A binder for WASH complex subunit 3 faced a site with mixed chemistry: a greasy, largely helical patch bordered by positively charged arginine and lysine. It had to cover the hydrocarbon while accommodating the charges.

The target sequence: MTVAKDPRYARYLKMVQVGVPVMAIKNKMVQEGLDPKLLDTPDAPVPDAVKKKTLDHDDDSDDGSESGQQAL

The starting design, a 91-residue helical minibinder: SPEFGEETERRLAEQIVRAIREYAEFKPSYREILDILAGLPESIRARTQATSAVRFGLLEGDEEFIRMLRRRLRKRPLALRVLERIIREAQ

Structure prediction before any mutation:
């Protein structure tokens, strides 16, 4: 089932279409335990991990992965 | 084109939002749009709420919503002109 067809996400996609600021929607989604990145990929399938929870904070790895992984 | 100054536009949009809020009492999607936008700065809040909710109603084909707005604003001709502008610009 794609993001666009999942009732939990489909309403937020319509809100984007009508001009509701994306950041306000994403903040609401986080409060509900939904993955806000999925607004950017409406045709992608909804991962089971979103439903399970959020151990996968890897998706919020805005990490500047650059940082730190450098060998000493 | 802007028909009114920004303060007047804001006040007219507030009249539209009041009508939307009454409809939204039993319509969760409109209520949610208004609630998400409630955190905006006051200078743009009502205008954004009115524009987004009207566009949502048009996207959904909710003719009852549009008819209700026109009816509620029939005695407020300036707010009705703003509503009709929003509808025209959304198409």
């Amino acid at each position: 089932m794609t993001v666009a067809k999942d009732p939990r996400y489909a309403r937020y996609l319509k809100m984007v279409q009508v001009g509701v600021p994306v950041m306000a929607i994403k903040n609401k989604m986080v409060q509900e335990g939904l993955d806000p990145k999925l607004l950017d990929t409406p045709d992608a399938p909804v991962p089971d991990a979103v439903k399970k929870k959020t151990l996968d904070h890897d998706d919020d790895s805005d990490d500047g992965s650059e940082s730190g992984q450098q060998a000493l | 084109s802007p028909e009114f100054g920004e303060e007047t536009e804001r006040r007219l949009a507030e009249q539209i939002v009041r009508a939307i809020r009454e409809y939204a009492e039993f319509k969760p999607s409109y209520r949610e749009i208004l609630d998400i936008l409630a955190g905006l700065p006051e200078s743009i809040r009502a205008r954004t709420q009115a524009t987004s909710a009207v566009r949502f109603g048009l996207l959904e084909g909710d003719e009852e919503f549009i008819r209700m707005l026109r009816r509620r604003l029939r005695k407020r001709p300036l707010a009705l002109r703003v509503l009709e502008r929003i509808i025209r610009e959304a198409q």

All structures and binding outcomes here were predicted from modeled interfaces, and none was measured. Each candidate was compared with the baseline, the best design up to that point.

## Candidate 1: positions 55 and 60

The binder's third helix received methionine in place of Arg55 and aspartate in place of Glu60. Arg55 had rested against target Val18, and Glu60 had formed a salt bridge with target Lys14. The variant behaved as a poorer binder in the prediction, with no reliable pose. The shorter aspartate may have struggled to reach Lys14, but either substitution could have been responsible.

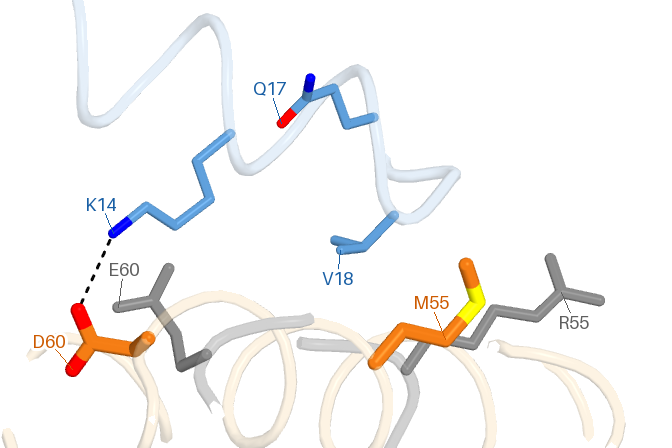
Met55 and Asp60 with target Lys14, Gln17 and Val18, showing old side chains in gray, new ones in orange and target residues in blue. These views use one predicted model apiece and draw its polar contacts as dashes; the description keeps to bonds found in a majority of the models.

## Candidate 2: position 29

The second helix took glutamate in place of Ser29, which had made no consistent target contact. Predicted binding was favored, and Glu29 joined the baseline. It made no consistent contact either, so any benefit was perhaps indirect, through helix stability or attraction to the positively charged site.

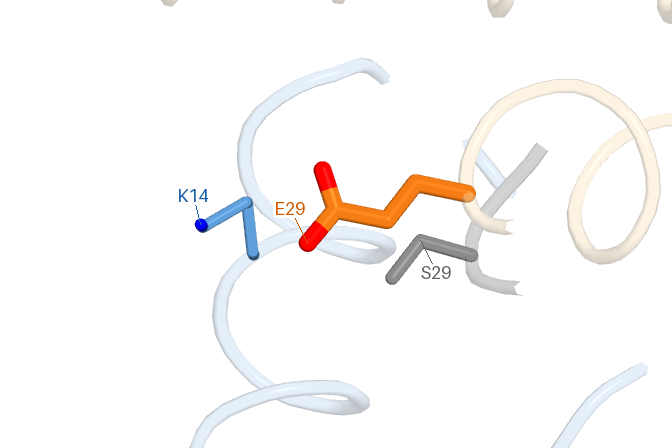
Glutamate in place of Ser29, with target Lys14.

## Candidate 3: position 36

Next came threonine in place of Ile36, a second-helix residue lying against target Met15, Ala24 and Lys28. This appeared highly detrimental to modeled binding, and no dependable pose emerged. With these neighbors, a smaller, more polar side chain may have left too little hydrophobic cover.

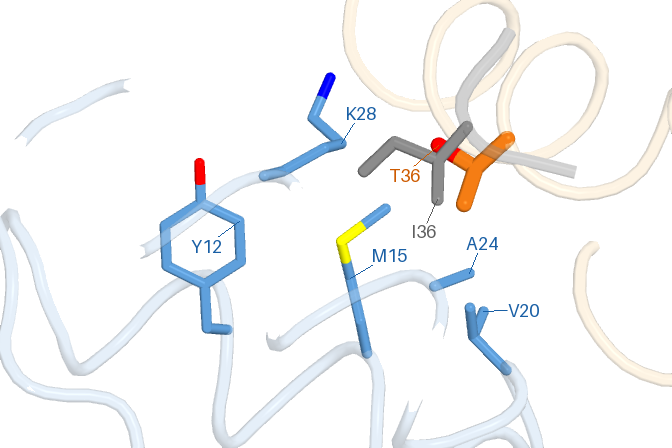
Threonine in place of Ile36, with target Tyr12, Met15, Val20, Ala24 and Lys28.

## Candidate 4: position 29

This candidate had aspartate in place of Glu29, which still lacked a regular partner. Carrying it, the binder was predicted to bind worse than the baseline. Asp29 did form a salt bridge with target Arg11, so the contacts did not explain the loss. Aspartate's poorer fit in helices was one possibility.

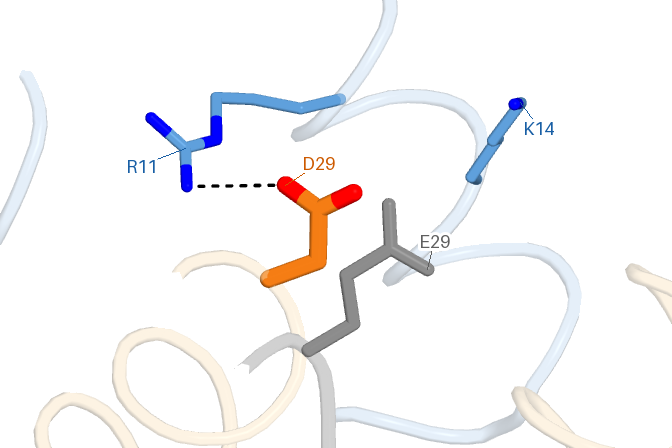
Aspartate in place of Glu29, with target Arg11 and Lys14.

## Candidate 5: position 56

The third helix received valine in place of Phe56, whose ring had covered target Lys14 and Val18. Predicted binding went down sharply, leaving no trustworthy pose. Valine was probably too short to span both Val18 and the lysine's hydrocarbon stem.

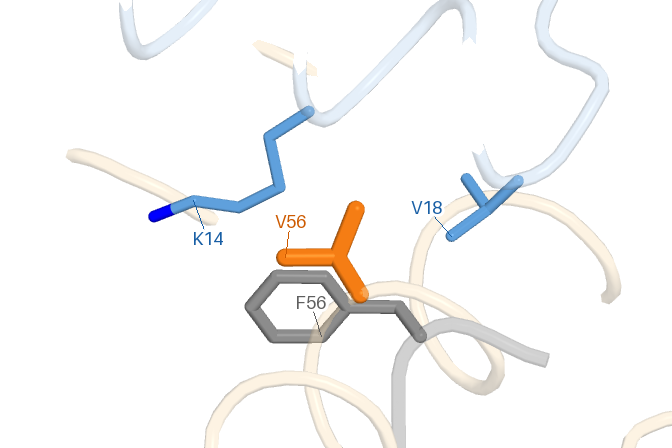
Valine in place of Phe56, with target Lys14 and Val18.

## Candidate 6: positions 29 and 37

Here the binder had lysine in place of Glu29, which had no lasting contact, and alanine in place of Leu37, which had touched Val20 in the target's loop. The pair produced much weaker computed binding and an uncertain pose. Lysine brought positive charge toward a positive site while alanine removed hydrophobic bulk, and either could have hurt.

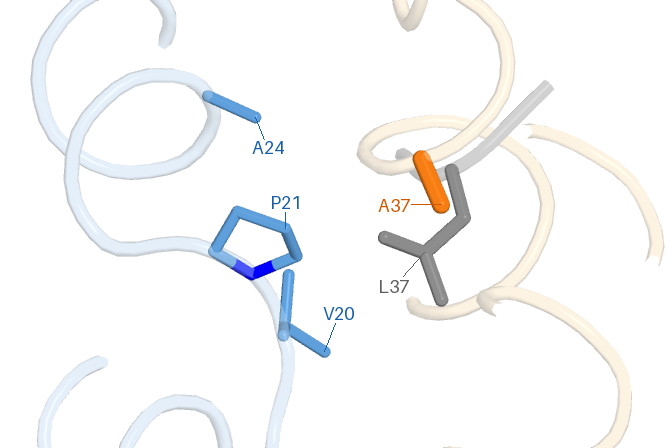
Alanine in place of Leu37, with target Val20, Pro21 and Ala24.

## Candidate 7: position 37

With methionine in place of Leu37, the contact with target Val20 was again in play. This variant behaved as an improved binder in the model and became the baseline. Met37 reached both Val20 and Pro21, and binder Leu40 also met Pro21, although binder Leu59 lost touch with Val18. A longer, flexible hydrophobic chain seemed to suit the loop.

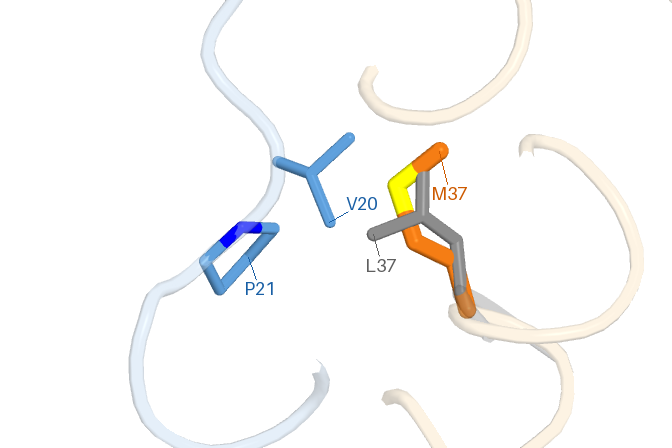
Methionine in place of Leu37, with target Val20 and Pro21 and the old binder laid onto the new pose.

## Candidate 8: position 56

The substitution was tyrosine in place of Phe56, the ring over target Lys14 and Val18. Predicted binding was essentially unaffected, and the baseline kept phenylalanine. Tyrosine held both contacts, suggesting that the ring mattered and the hydroxyl added little.

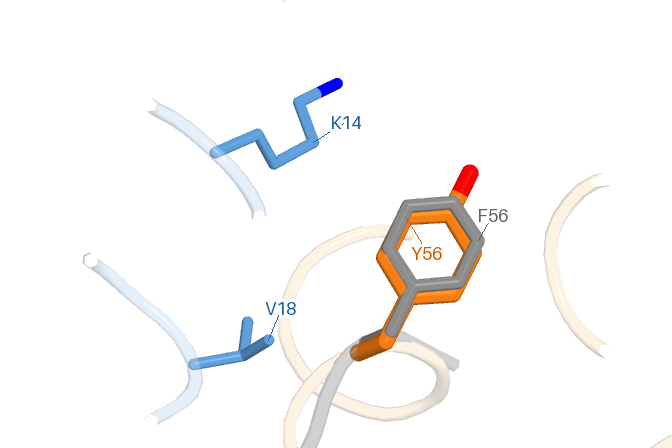
Tyrosine in place of Phe56, with target Lys14 and Val18.

## Candidate 9: positions 32 and 36

The second helix took leucine in place of Glu32 and threonine in place of Ile36. The glutamate had paired with target Arg11 and touched Met15, but also sat near the target's own Glu32. Ile36 had contacted target Ala24, Ile25 and Lys28. Together the substitutions appeared beneficial to predicted binding, and both were kept.

Leu32 lay against target Arg11, Tyr12, Met15 and Lys28, while Thr36 retained isoleucine's partners and added Met15. Extra hydrophobic cover and relief from charge repulsion plausibly outweighed the lost salt bridge. Threonine had fared badly alone in candidate 3, so it seemed to depend on its neighbors, which now included Leu32 and Met37.

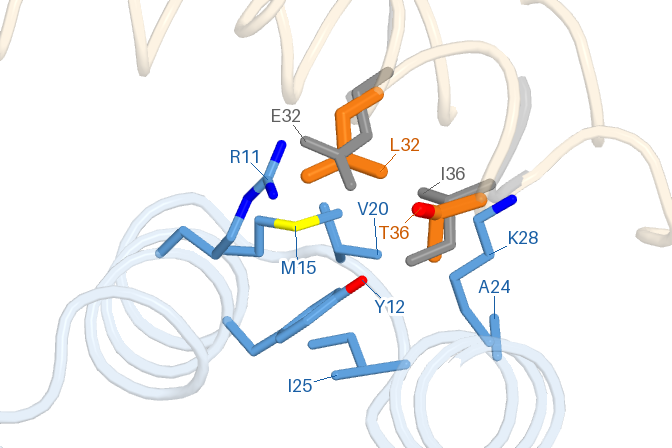
Leu32 and Thr36 with target Arg11, Tyr12, Met15, Val20, Ala24, Ile25 and Lys28.

## Candidate 10: positions 32, 37 and 52

This candidate combined glutamate in place of Leu32, leucine in place of Met37 and alanine in place of Ser52. Leu32 had covered the patch around target Met15, Met37 had touched Val20 and Pro21, and Ser52 had hydrogen-bonded to the backbone of Val18. The binder was predicted to bind far worse than the baseline.

Glu32 regained the Arg11 salt bridge, but lost Tyr12 and again approached the target's Glu32. Leu37 kept both loop contacts, though binder Leu40 left Pro21. Ala52 still touched Val18 but could not make the hydrogen bond. The blame could not be divided, although Thr36 once more had its neighbors from candidate 3.

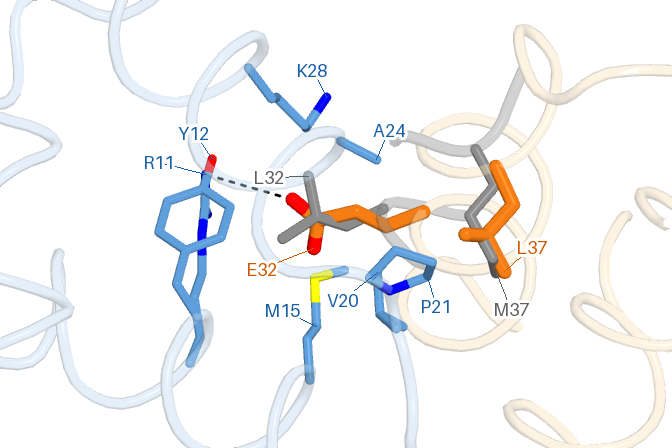
Glu32 and Leu37 with target Arg11, Tyr12, Met15, Val20, Pro21, Ala24 and Lys28.

## Candidate 11: position 37

The binder received glutamine in place of Met37, its contact with target Val20 and Pro21. Computed binding dropped steeply, and no convincing pose remained. Glutamine is about as long as methionine, so its polar amide was the likely mismatch with this greasy loop.

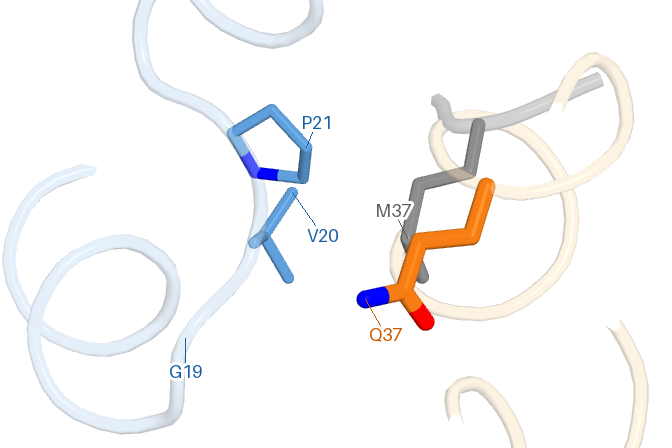
Glutamine in place of Met37, with target Gly19, Val20 and Pro21.

## Candidate 12: positions 33, 49 and 68

Three substitutions came together: leucine in place of Ile33, methionine in place of Gln49 and phenylalanine in place of Met68. Only Ile33 had consistently touched the target, at Met15. The result was tighter predicted binding, and all three entered the baseline.

Leu33 stayed on Met15, while Met49 and Phe68 made no regular target contact. Binder Glu29 gained a salt bridge to Arg11, and Met37 lost Pro21. A subtle repacking of the binder may have helped, but no single substitution could be credited.

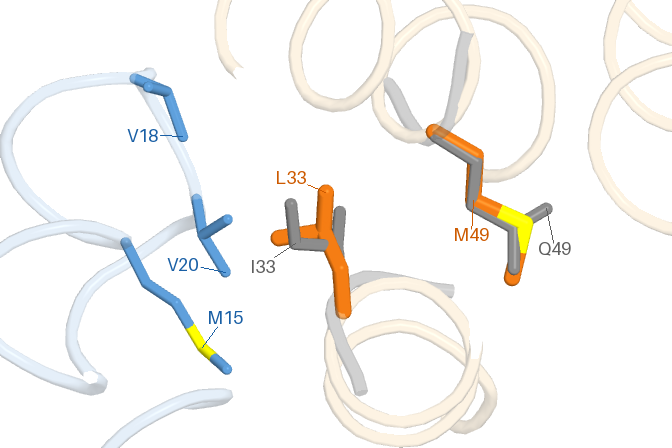
Leu33 and Met49 with target Met15, Val18 and Val20.

## Candidate 13: positions 56 and 59

The third helix took tyrosine in place of Phe56 and methionine in place of Leu59. Both old residues had touched target Lys14, with Phe56 also on Val18 and Leu59 on Gln17. The variant was modeled as equivalent to the baseline and was not adopted. Those contacts survived and Met59 added Val18, apparently to little effect.

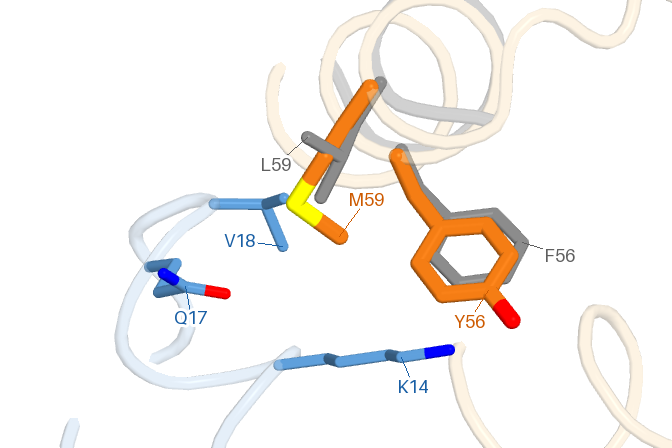
Tyr56 and Met59 with target Lys14, Gln17 and Val18.

## Candidate 14: position 56

Tyrosine in place of Phe56 was tried alone on the updated baseline, again at the contact with target Lys14 and Val18. Predicted binding was about the same, so phenylalanine stayed. The two rings shared the same partners and seemed interchangeable.

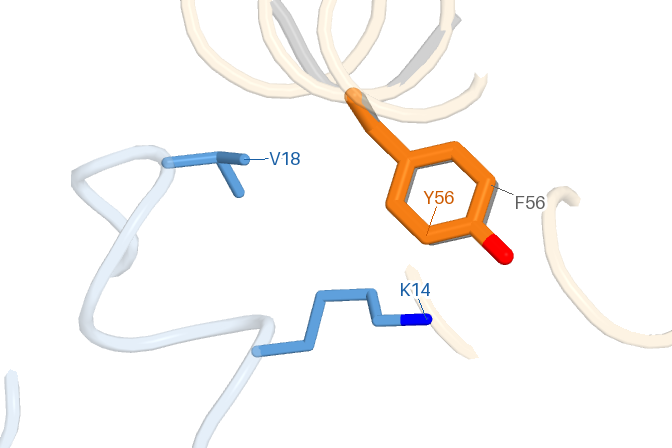
Tyrosine in place of Phe56, beside target Lys14 and Val18.

## Candidate 15: positions 8 and 56

This candidate paired glutamate in place of Thr8, a first-helix residue without a regular target contact, with tyrosine in place of Phe56 over target Lys14 and Val18. The pair appeared inconsequential for modeled binding and was not kept. Glu8 found no steady partner, and Tyr56 preserved the ring's contacts.

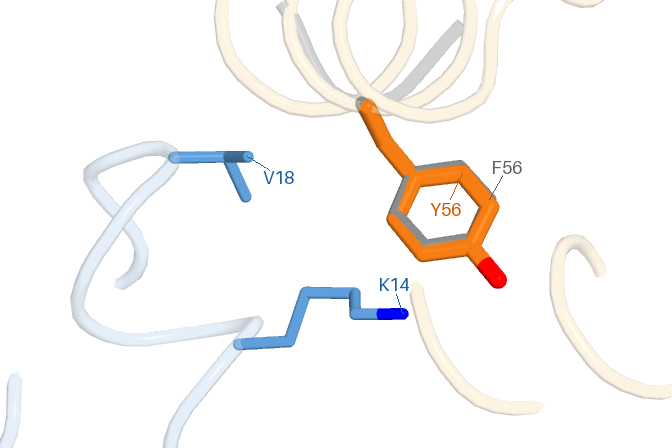
The tyrosine substitution at position 56, with target Lys14 and Val18.

## Candidate 16: position 59

Methionine in place of Leu59 was tested alone, where leucine had met target Lys14 and Gln17. The binder was predicted to bind like the baseline, which kept leucine. Met59 added Val18, but binder Phe56 and Glu60 lost their packing against Lys14, perhaps offsetting the gain.

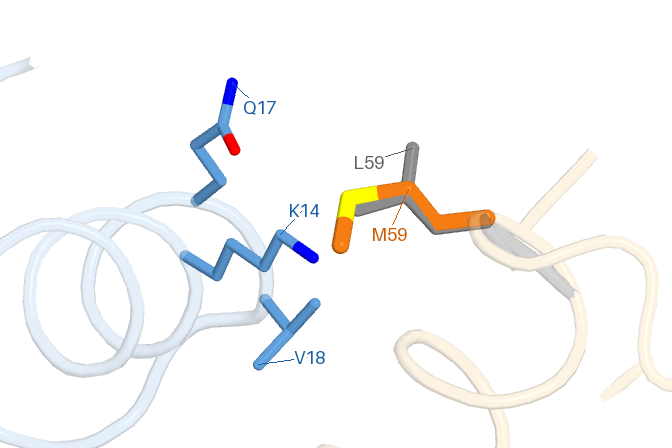
Methionine in place of Leu59, with target Lys14, Gln17 and Val18 and the old binder laid onto the new pose.

## What the target wanted

The best design was candidate 12, with a confidently modeled interface and far better predicted binding than the start. It carried Glu29, Leu32, Leu33, Thr36, Met37, Met49 and Phe68.

Its sequence: SPEFGEETERRLAEQIVRAIREYAEFKPEYRLLLDTMAGLPESIRARTMATSAVRFGLLEGDEEFIRFLRRRLRKRPLALRVLERIIREAQ

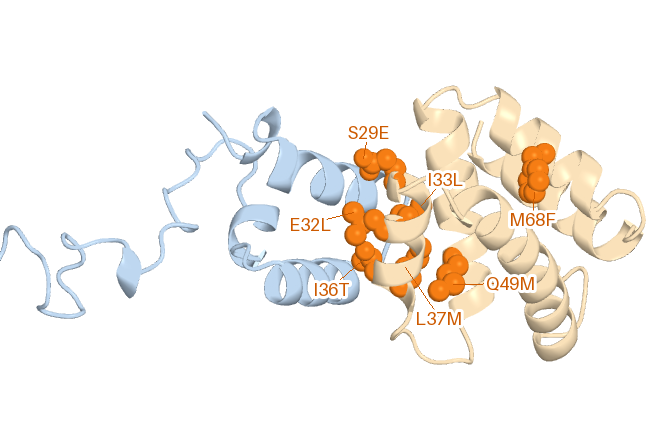
The final complex, with the target pale blue, the binder pale orange and side chains that differ from the start as orange spheres.

On the binder's second helix, the predictions favored hydrophobic side chains at 32 and 33 around target Met15, and methionine at 37 against Val20. Threonine at 36 was favored only in company with Leu32 and Met37. Glutamate at 29, ultimately paired with Arg11, outperformed serine and aspartate. Beyond this helix, binder Leu40 and Thr48 covered target Pro21.

On the third helix, the predictions favored an aromatic ring at 56 over target Lys14 and Val18, and accepted leucine or methionine at 59. Ser52 and Arg55 on Val18, and Glu60 on Lys14, seemed worth keeping, though none was changed alone.

The models argued against a small side chain at 56 or a polar one at 37. Less directly, they also discouraged alanine at 37, positive charge at 29 and an acid at 32, where a salt bridge came with a like charge nearby.